# Fitting a Nanobody to a Helical Patch of Ribonuclease VapC

The surface of interest is a patch built mostly from helices, where a shallow greasy groove lined with leucines is rimmed by charged side chains. It belongs to ribonuclease VapC from Geodermatophilaceae, and the sequence used here may be one domain of the protein. VapC proteins are best known as the toxin halves of bacterial toxin–antitoxin pairs. The binder is a nanobody, a single antibody domain that reaches its target mainly through three loops, CDR1, CDR2 and CDR3.

Target sequence: MRAYVDTSALAKLLKREPASAALRAWLATHEPELLSSALLATELHRVGLAYGLPRAEVGIVLAEVDLVRLTEAVLSQAERVPAAPGRTLGALDAIHLVSAQRVDLTTMLTYDDQLAAAAEHHGFTVVSPG

Starting nanobody: QVQLQESGGGLVQAGGSLRLSCAVSGITFSIANMYWYRQAPGKQRELVAIIARDLDIYYADSAKGRFTISRDNTKNTVYLQMDNLKPEDTAVYYCNANIKFMYYWGQGTQVTVSS

In silico complex, binder last:
């Protein structure tokens, strides 16, 4: 299966903690092809900096994800993509949602409540193992 | 089942050398990213070195210029050559293997550096 993954999910894999066990089990069981935006590389490296992790550890996790280009068309569409009713959708989450739509993915792997709600509203199946 | 077995630890005088080995079974070793970590008493486990499956290498600042990580895919073994050892290098050294999002740990080998 193919799934779009955001930073909230991959950040759990940077910490080798039991709290990430459900996510790792799900990944081992389903063996998904993971896709994300080129934005993810920036976001995850910044998470690594905040955790005090070497760039090489972040790079190993990123190597498992196919990063799609962040184009002006994606950015323009992200300006307009609606949030779920009664919810907000930040700019970075909007970019992730639009990036997933443009590669025809229907599964979103995320732990971010705003992105999850918007993804469901736009017809995605949201996966948040845990 | 995946097994990692460290060896080569022991007691050594400051300025001396040790070579750690980690033999790996139960996985396709050539596609594994290999790590050395260490943990001194009362401290958090810290990364020492990485040798990725594509042979890219990383060293922590504490290891640069003194330690050398290498691997032999024909023997399913990763090595850590430790030169010019200092008392602050005293720790349990752990081998770790990563394939995709799975991580496998060895039992550790004690390195003690006396002054």
């Amino acid at each position: 299966m193919r799934a779009y993954v955001d930073t909230s999910a991959l950040a759990k894999l940077l910490k080798r903690e039991p709290a990430s066990a459900a996510l790792r089990a799900w990944l081992a069981t389903h063996e998904p092809e993971l896709l994300s935006s080129a934005l993810l590389a920036t976001e995850l490296h910044r998470v690594g900096l905040a955790y005090g992790l070497p760039r090489a550890e972040v790079g190993i996790v990123l190597a498992e994800v196919d990063l799609v280009r962040l184009t002006e068309a994606v950015l323009s569409q992200a300006e307009r993509v609606p949030a779920a009713p009664g919810r907000t959708l930040g700019a970075l989450d909007a970019i992730h949602l639009v990036s997933a739509q443009r590669v025809d993915l229907t599964t979103m792997l995320t732990y971010d409540d705003q992105l999850a709600a918007a993804a469901e509203h736009h017809g995605f199946t949201v996966v948040s193992p845990g | 089942q995946v097994q990692l077995q460290e060896s080569g630890g022991g007691l050594v005088q400051a300025g001396g050398s040790l070579r750690l080995s980690c033999a790996v079974s139960g996985i396709t070793f050539s596609i594994a990213n290999m790590y050395w970590y260490r943990q001194a008493p009362g401290k958090q486990r810290e990364l020492v070195a990485i040798i990725a499956r594509d042979l890219d290498i990383y060293y922590a600042d504490s290891a640069k210029g003194r330690f050398t990580i290498s691997r032999d895919n024909t023997k399913n073994t990763v090595y850590l050559q430790m030169d010019n050892l200092k008392p602050e290098d005293t720790a349990v050294y752990y081998c770790n293997a990563n394939i995709k999002f799975m991580y496998y740990w060895g039992q550790g080998t004690q390195v003690t550096v006396s002054s």

Residues are numbered sequentially along each chain, not by an antibody scheme. Both the complexes and the binding outcomes described here are computed from models; nothing has been measured.

In the starting model, the binder's Phe101, in CDR3, sits among the target's Leu13, Leu27 and Leu34. Around it, CDR1 and CDR3 meet the target's Arg16 and Arg24, while CDR2 lies over Pro54 and Glu57. Each mutant below is compared with the working design, which is the best version so far, and replaces it only if predicted binding improves.

## The arginine edge, met by CDR1 and CDR3

Begin with Tyr35, in CDR1. In the starting design its side chain hydrogen-bonds to the target's Arg16 and rests against it. The edit is p.Tyr35Asn. Predicted binding is greatly reduced, and the working design stays as it is. The model no longer places the binder with any confidence, so there are no new contacts to read. A likely reason is size: Asn is polar, but much smaller than Tyr and without its ring.

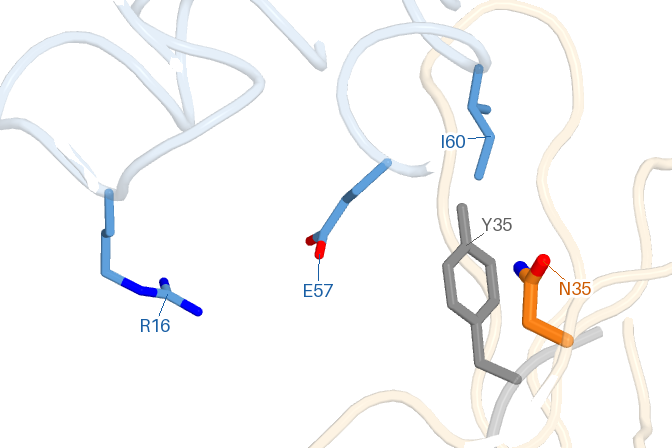
The p.Tyr35Asn edit near the target's Arg16, Glu57 and Ile60, with the old side chain in gray, the new one in orange and target residues in blue. The close-ups each come from a single predicted structure, whose polar contacts are dashed; a bond that most other predictions lack is treated as absent in the text.

The next mutant carries two edits in CDR3, p.Asn96Arg and p.Lys100Arg. Asn96 hydrogen-bonds to the target's Arg16, and Lys100 lies against the target's Glu64. With both changed, predicted binding falls sharply, and neither edit is kept. Again the model gives no dependable placement. Arg at position 96 probably sets one positive charge against another, whereas Arg at 100 keeps the charge that suits Glu64. Still, the pair was tested together, so the blame cannot be assigned.

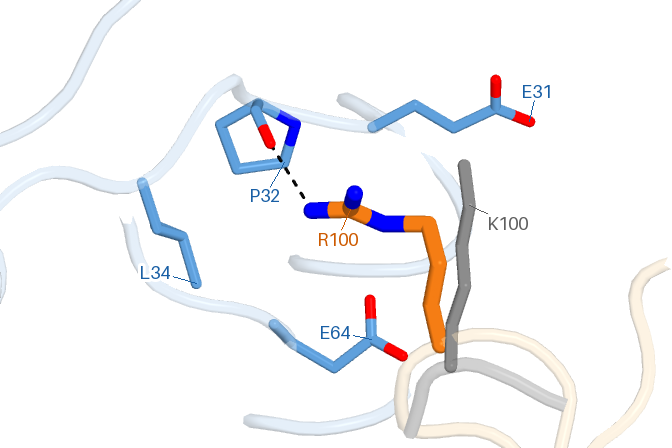
The p.Lys100Arg edit, shown with the target's Glu31, Pro32, Leu34 and Glu64.

Tyr103, near the end of CDR3, lies against two target arginines, Arg16 and Arg24. The edit here is p.Tyr103Asn. Predicted binding is reduced, so Tyr103 remains. The Asn keeps only a slight touch on Arg24 and loses Arg16, probably because it is too short to cover both.

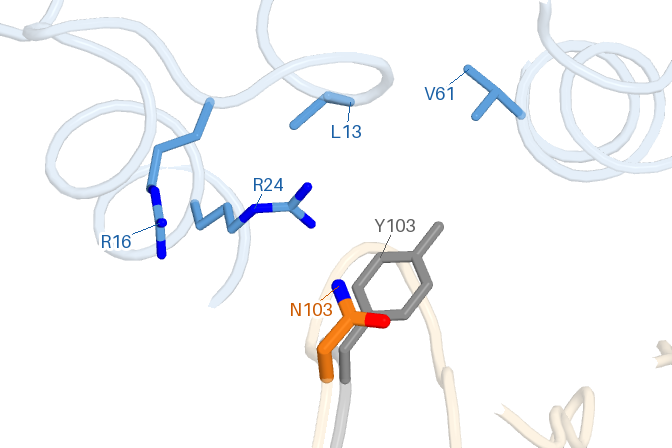
The p.Tyr103Asn edit beside the target's Leu13, Arg16, Arg24 and Val61.

## CDR2 over Pro54 and Glu57

In CDR2, Ile50 touches the target's Glu57 and Tyr58 lies on the target's Pro54. One mutant changes both, with p.Ile50Pro and p.Tyr58Leu. The outcome is a large predicted loss of binding, and both edits are dropped. No reliable pose comes out of the model. Leu is greasy but lacks the flat aromatic ring that often pairs well with proline, which may be part of the problem; the share due to Pro50 remains unknown.

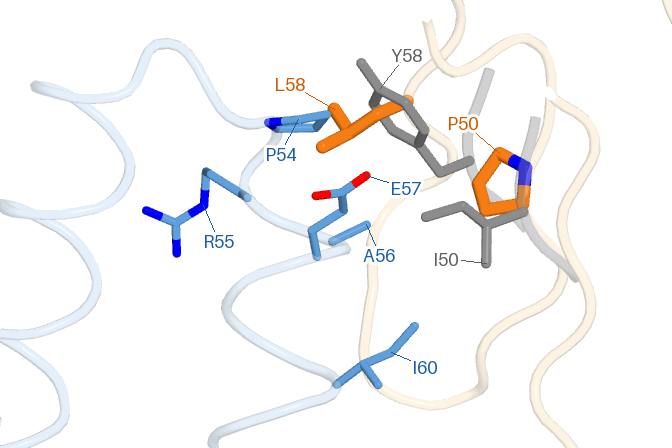
The p.Ile50Pro and p.Tyr58Leu edits, with the variant laid onto the earlier design's pose, near the target's Pro54, Arg55, Ala56, Glu57 and Ile60.

## CDR1 and CDR3 beside Arg16, Arg24 and Ile60

Position 35 also has a mutant with an aromatic replacement, p.Tyr35His. The residue being replaced is still the Tyr that bonds to and covers the target's Arg16. Predicted binding is much reduced, and Tyr35 stays. The binder's placement becomes uncertain once more. His retains a ring, but a smaller one that can carry positive charge, a poor prospect next to an arginine.

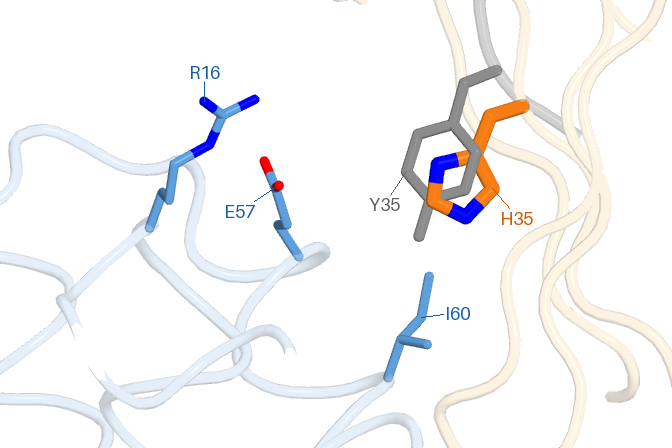
The p.Tyr35His edit, shown with the target's Arg16, Glu57 and Ile60.

At position 103, where Tyr covers the target's Arg16 and Arg24, another mutant has p.Tyr103Trp. This edit too leaves predicted binding reduced, and it is not carried forward. Trp keeps Arg24 but exchanges Arg16 for the target's Val61. Its larger ring system probably does not fit the space that Tyr occupies.

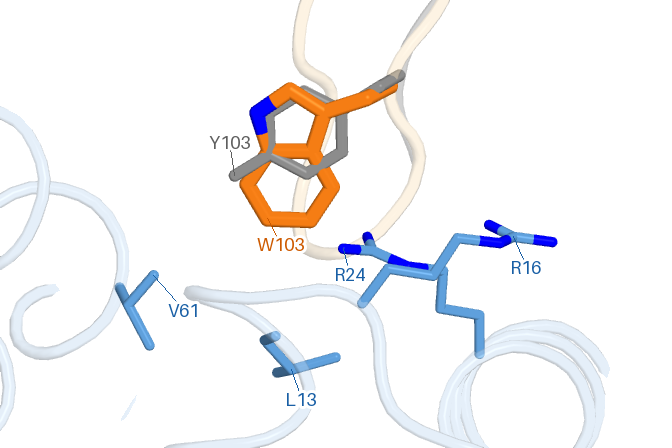
The p.Tyr103Trp edit around the target's Leu13, Arg16, Arg24 and Val61.

What if position 35 becomes purely greasy? The edit p.Tyr35Val removes both the ring and the hydroxyl that meet the target's Arg16. Predicted binding is reduced, though less severely than with Asn or His, and the working design is unchanged. Val35 only grazes the target's Ile60. Elsewhere, Phe101 picks up the target's Val61 while Lys100 lets go of Glu64. Val is probably too small to replace what Tyr covers.

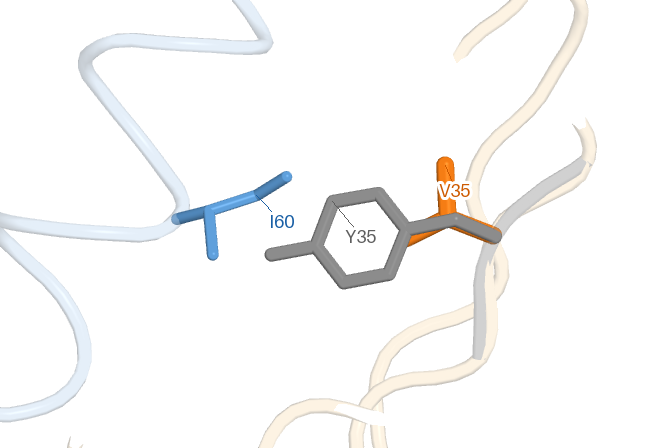
The p.Tyr35Val edit near the target's Ile60, with the old binder laid onto the new pose.

The following mutant joins p.Ile31Arg, in CDR1, with p.Tyr103His, in CDR3. Ile31 has no steady contact with the target, while Tyr103 lies on the target's Arg16 and Arg24. Predicted binding is improved, and both edits enter the working design. The contacts do not explain why: Arg31 still has no steady partner, and His103 makes only a faint contact with Arg24. Neither edit is tested alone, so the gain belongs to the pair. It also shows that covering more of the arginines is not a sufficient guide to position 103.

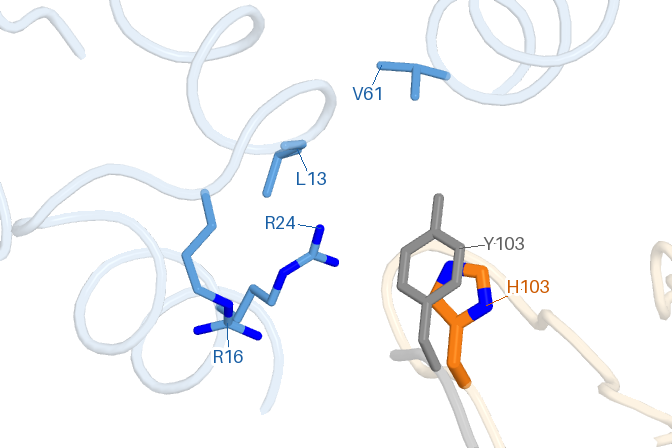
The p.Tyr103His edit, with the target's Leu13, Arg16, Arg24 and Val61.

## The Ile60 contact and the leucine groove

Asn33, in CDR1, rests on the target's Ile60. The edit p.Asn33Val puts a greasy side chain there, which on paper should suit an isoleucine. Predicted binding drops heavily, and Asn33 stays. The model finds no trustworthy pose, so the contacts give no direct cause. Greasy matching is evidently not enough here, and the branched side chain may be too bulky so close to the backbone.

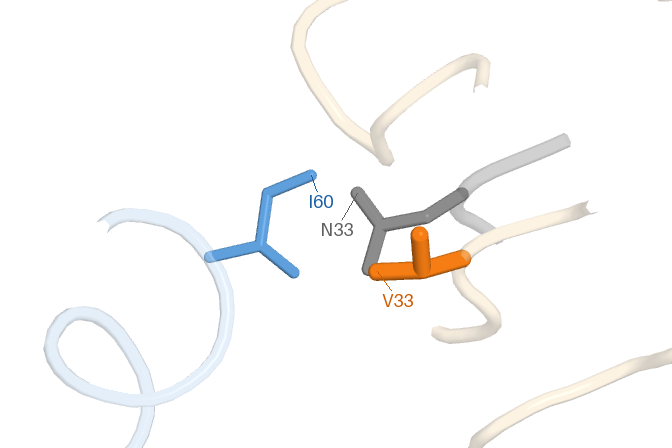
The p.Asn33Val edit beside the target's Ile60.

Phe101 is the residue in the leucine groove. It touches the target's Leu13, Leu27, Leu34 and Glu64, and its backbone hydrogen-bonds to the target's Arg24. The edit is p.Phe101Val. Predicted binding is severely reduced, and Phe101 is retained. The binder can no longer be positioned confidently. Val is greasy too, but probably too small to fill the space that the Phe ring takes up.

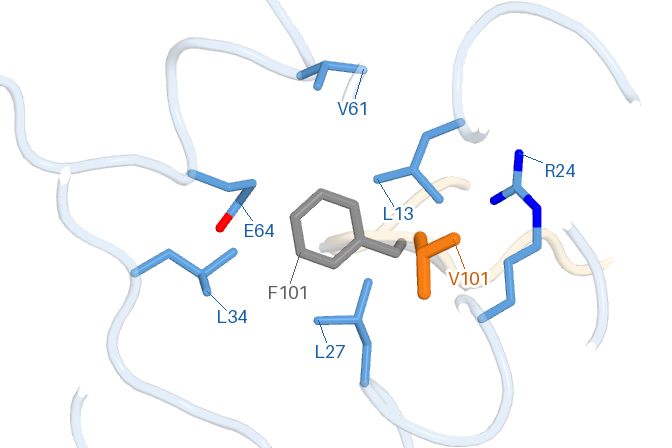
The p.Phe101Val edit, with the variant laid onto the earlier design's pose, among the target's Leu13, Arg24, Leu27, Leu34, Val61 and Glu64.

The next edit, p.Asn33Gly, takes away the whole side chain that rests on the target's Ile60. Predicted binding is greatly improved, and Gly33 joins Arg31 and His103 in the working design. Gly33 itself scarcely meets Ile60, but its neighbors do more: Tyr35 now lies against the target's Glu57, and Ile50 reaches the target's Pro54 and Ala56. The contact between Lys100 and Glu64 is lost. The likely reason is space, since removing a side chain may let the surrounding residues settle closer.

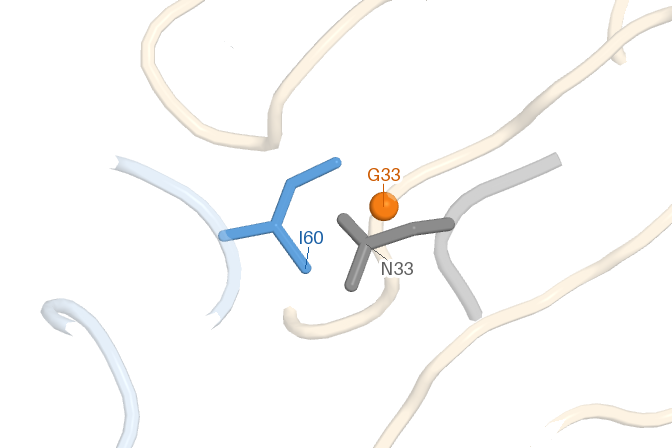
The p.Asn33Gly edit near the target's Ile60.

## CDR2 and CDR3 along the Ala56–Ile60 helix

Ile50 now touches the target's Pro54, Ala56 and Glu57, while Ile99, in CDR3, lightly touches the target's Glu64. A double mutant carries p.Ile50Lys and p.Ile99Arg. Each edit places a positive charge near a target glutamate, yet predicted binding is much reduced and neither is kept. The pose is lost. A charged Lys probably sits poorly against Pro54 and Ala56, but the two edits are not separated.

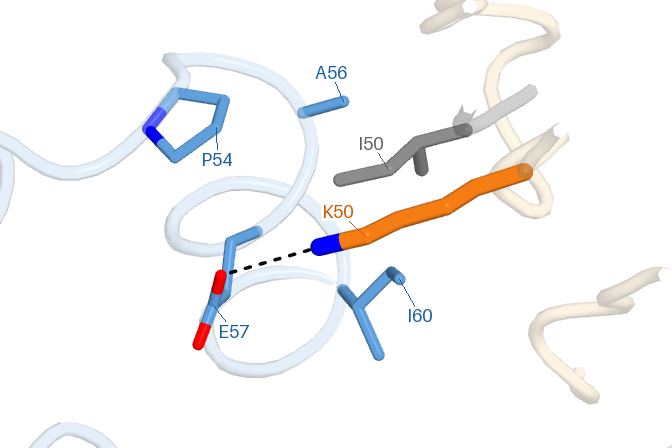
The p.Ile50Lys edit, with the target's Pro54, Ala56, Glu57 and Ile60.

Asn98, in CDR3, lies against the target's Ile60, and the edit p.Asn98Leu offers that isoleucine a greasier partner. Predicted binding is reduced, so Asn98 stays. Leu98 still rests on Ile60, and the listed contacts do not reveal what is lost.

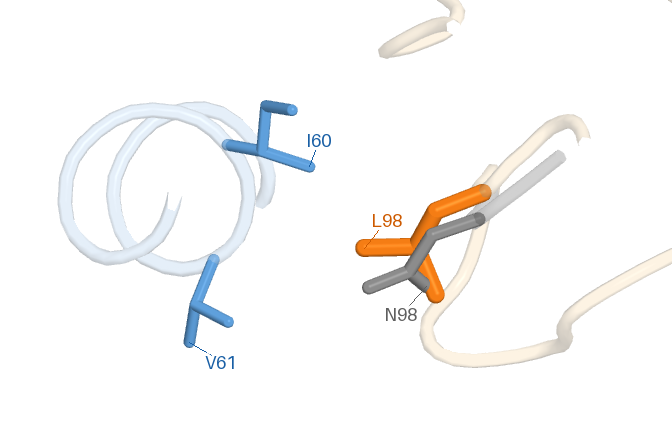
The p.Asn98Leu edit beside the target's Ile60 and Val61.

At position 33, the edit p.Gly33Ala adds a single methyl group where Gly barely reaches the target's Ile60. Predicted binding is greatly reduced, and Gly33 remains. Ala33 does gain a firm contact with Ile60, but its neighbors pay for it: the binder's Ile50 and Asp56 both lose the target's Ala56, and Asn98 loses Ile60. Even a methyl group probably takes up room that these residues need.

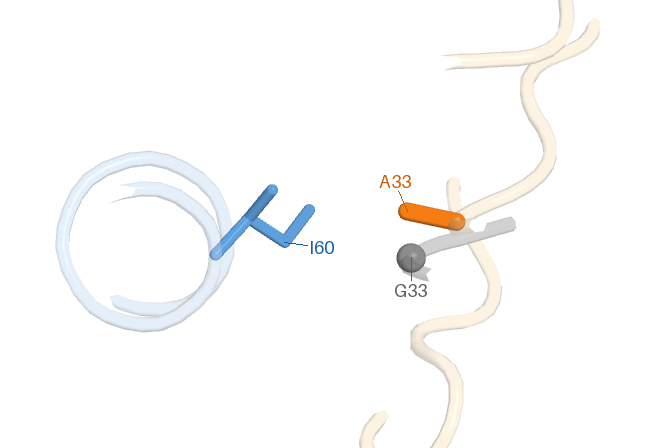
The p.Gly33Ala edit near the target's Ile60.

## Pro54 and the leucine groove

Tyr58 in CDR2 still covers the target's Pro54, and p.Tyr58Ile tests that position by itself. The result is a large predicted loss, and Tyr58 is kept. No confident placement remains. Like Leu earlier, Ile is greasy but has no ring, which supports the idea that Pro54 prefers an aromatic partner.

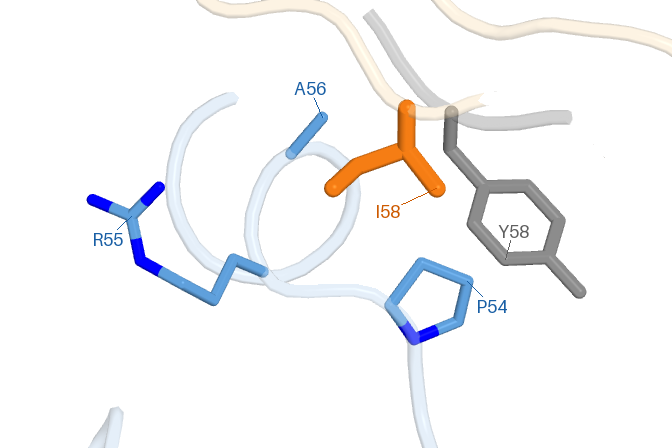
The p.Tyr58Ile edit, with the target's Pro54, Arg55 and Ala56.

Another double mutant combines p.Tyr35Leu and p.Phe101Tyr. Tyr35 now lies on the target's Glu57 and Ile60. Phe101 reaches the target's Leu10, Leu13, Leu27, Leu34, Val61 and Glu64, and keeps its backbone hydrogen bond to Arg24. Predicted binding is reduced, and the working design is unchanged. Leu35 holds Ile60 but drops Glu57, Tyr101 loses Leu10 while keeping the backbone bond, and the binder's Ala52 loses Ile60. The added hydroxyl may be unwelcome in such a greasy groove, though the two edits cannot be told apart.

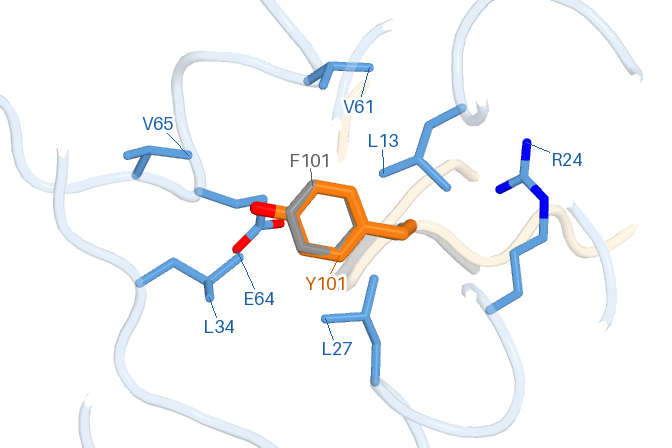
The p.Phe101Tyr edit among the target's Leu13, Arg24, Leu27, Leu34, Val61, Glu64 and Val65.

## The assembled interface

The best design overall is therefore the starting nanobody with p.Ile31Arg, p.Asn33Gly and p.Tyr103His. Its predicted binding is far better than the start's, and its modeled interface is confident.

Final nanobody: QVQLQESGGGLVQAGGSLRLSCAVSGITFSRAGMYWYRQAPGKQRELVAIIARDLDIYYADSAKGRFTISRDNTKNTVYLQMDNLKPEDTAVYYCNANIKFMHYWGQGTQVTVSS

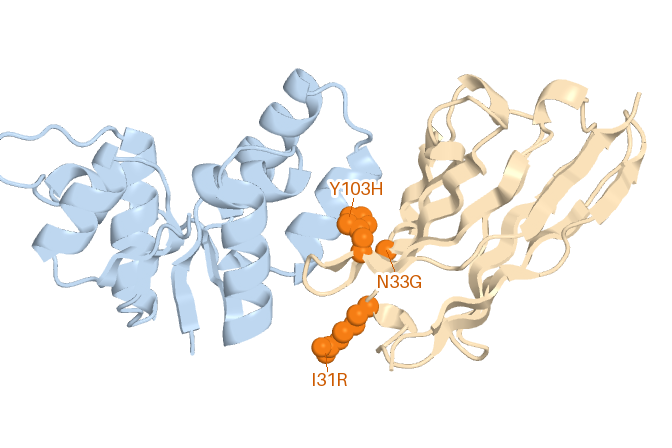
The whole final complex, with the target in pale blue, the binder in pale orange and the side chains that differ from the start as orange spheres.

## What this target wants from a binder

The predictions favor a large aromatic anchor in the leucine groove. Phe101 fills that role: Val in its place is much worse, and Tyr is worse in a mutant that also changes position 35. The backbone bond from Phe101 to the target's Arg24 adds to the anchor, but does not rescue the Tyr version.

They also favor Tyr at two other positions. Tyr58 suits the target's Pro54, where Ile fails alone and Leu fails alongside another edit. Tyr35 outperforms Asn, His and Val, and Leu does no better in its double mutant. In the final model it serves the target's Glu57 and Ile60 instead of Arg16.

Position 33 calls for almost nothing. Gly is strongly preferred over Asn and Ala, and Val is worse even than Asn, so a side chain's own contact with Ile60 can cost more than it brings. Nearby, Asn98 is preferred over Leu, for reasons the contacts leave open.

Other advice is more tentative. Ile50 seems best left greasy and unconstrained, but Pro and Lys were each tried there only with a second edit. Extra Arg residues at 96, 99 and 100 appear only in failing pairs, so a nearby glutamate is no guarantee that added positive charge will help. Arg31 and His103 are favored as a pair, while Asn and Trp at 103 were worse than the original Tyr. Above all, the predictions favor protecting the aromatic anchors and leaving room around position 33, rather than adding bulk or charge wherever a contact looks possible.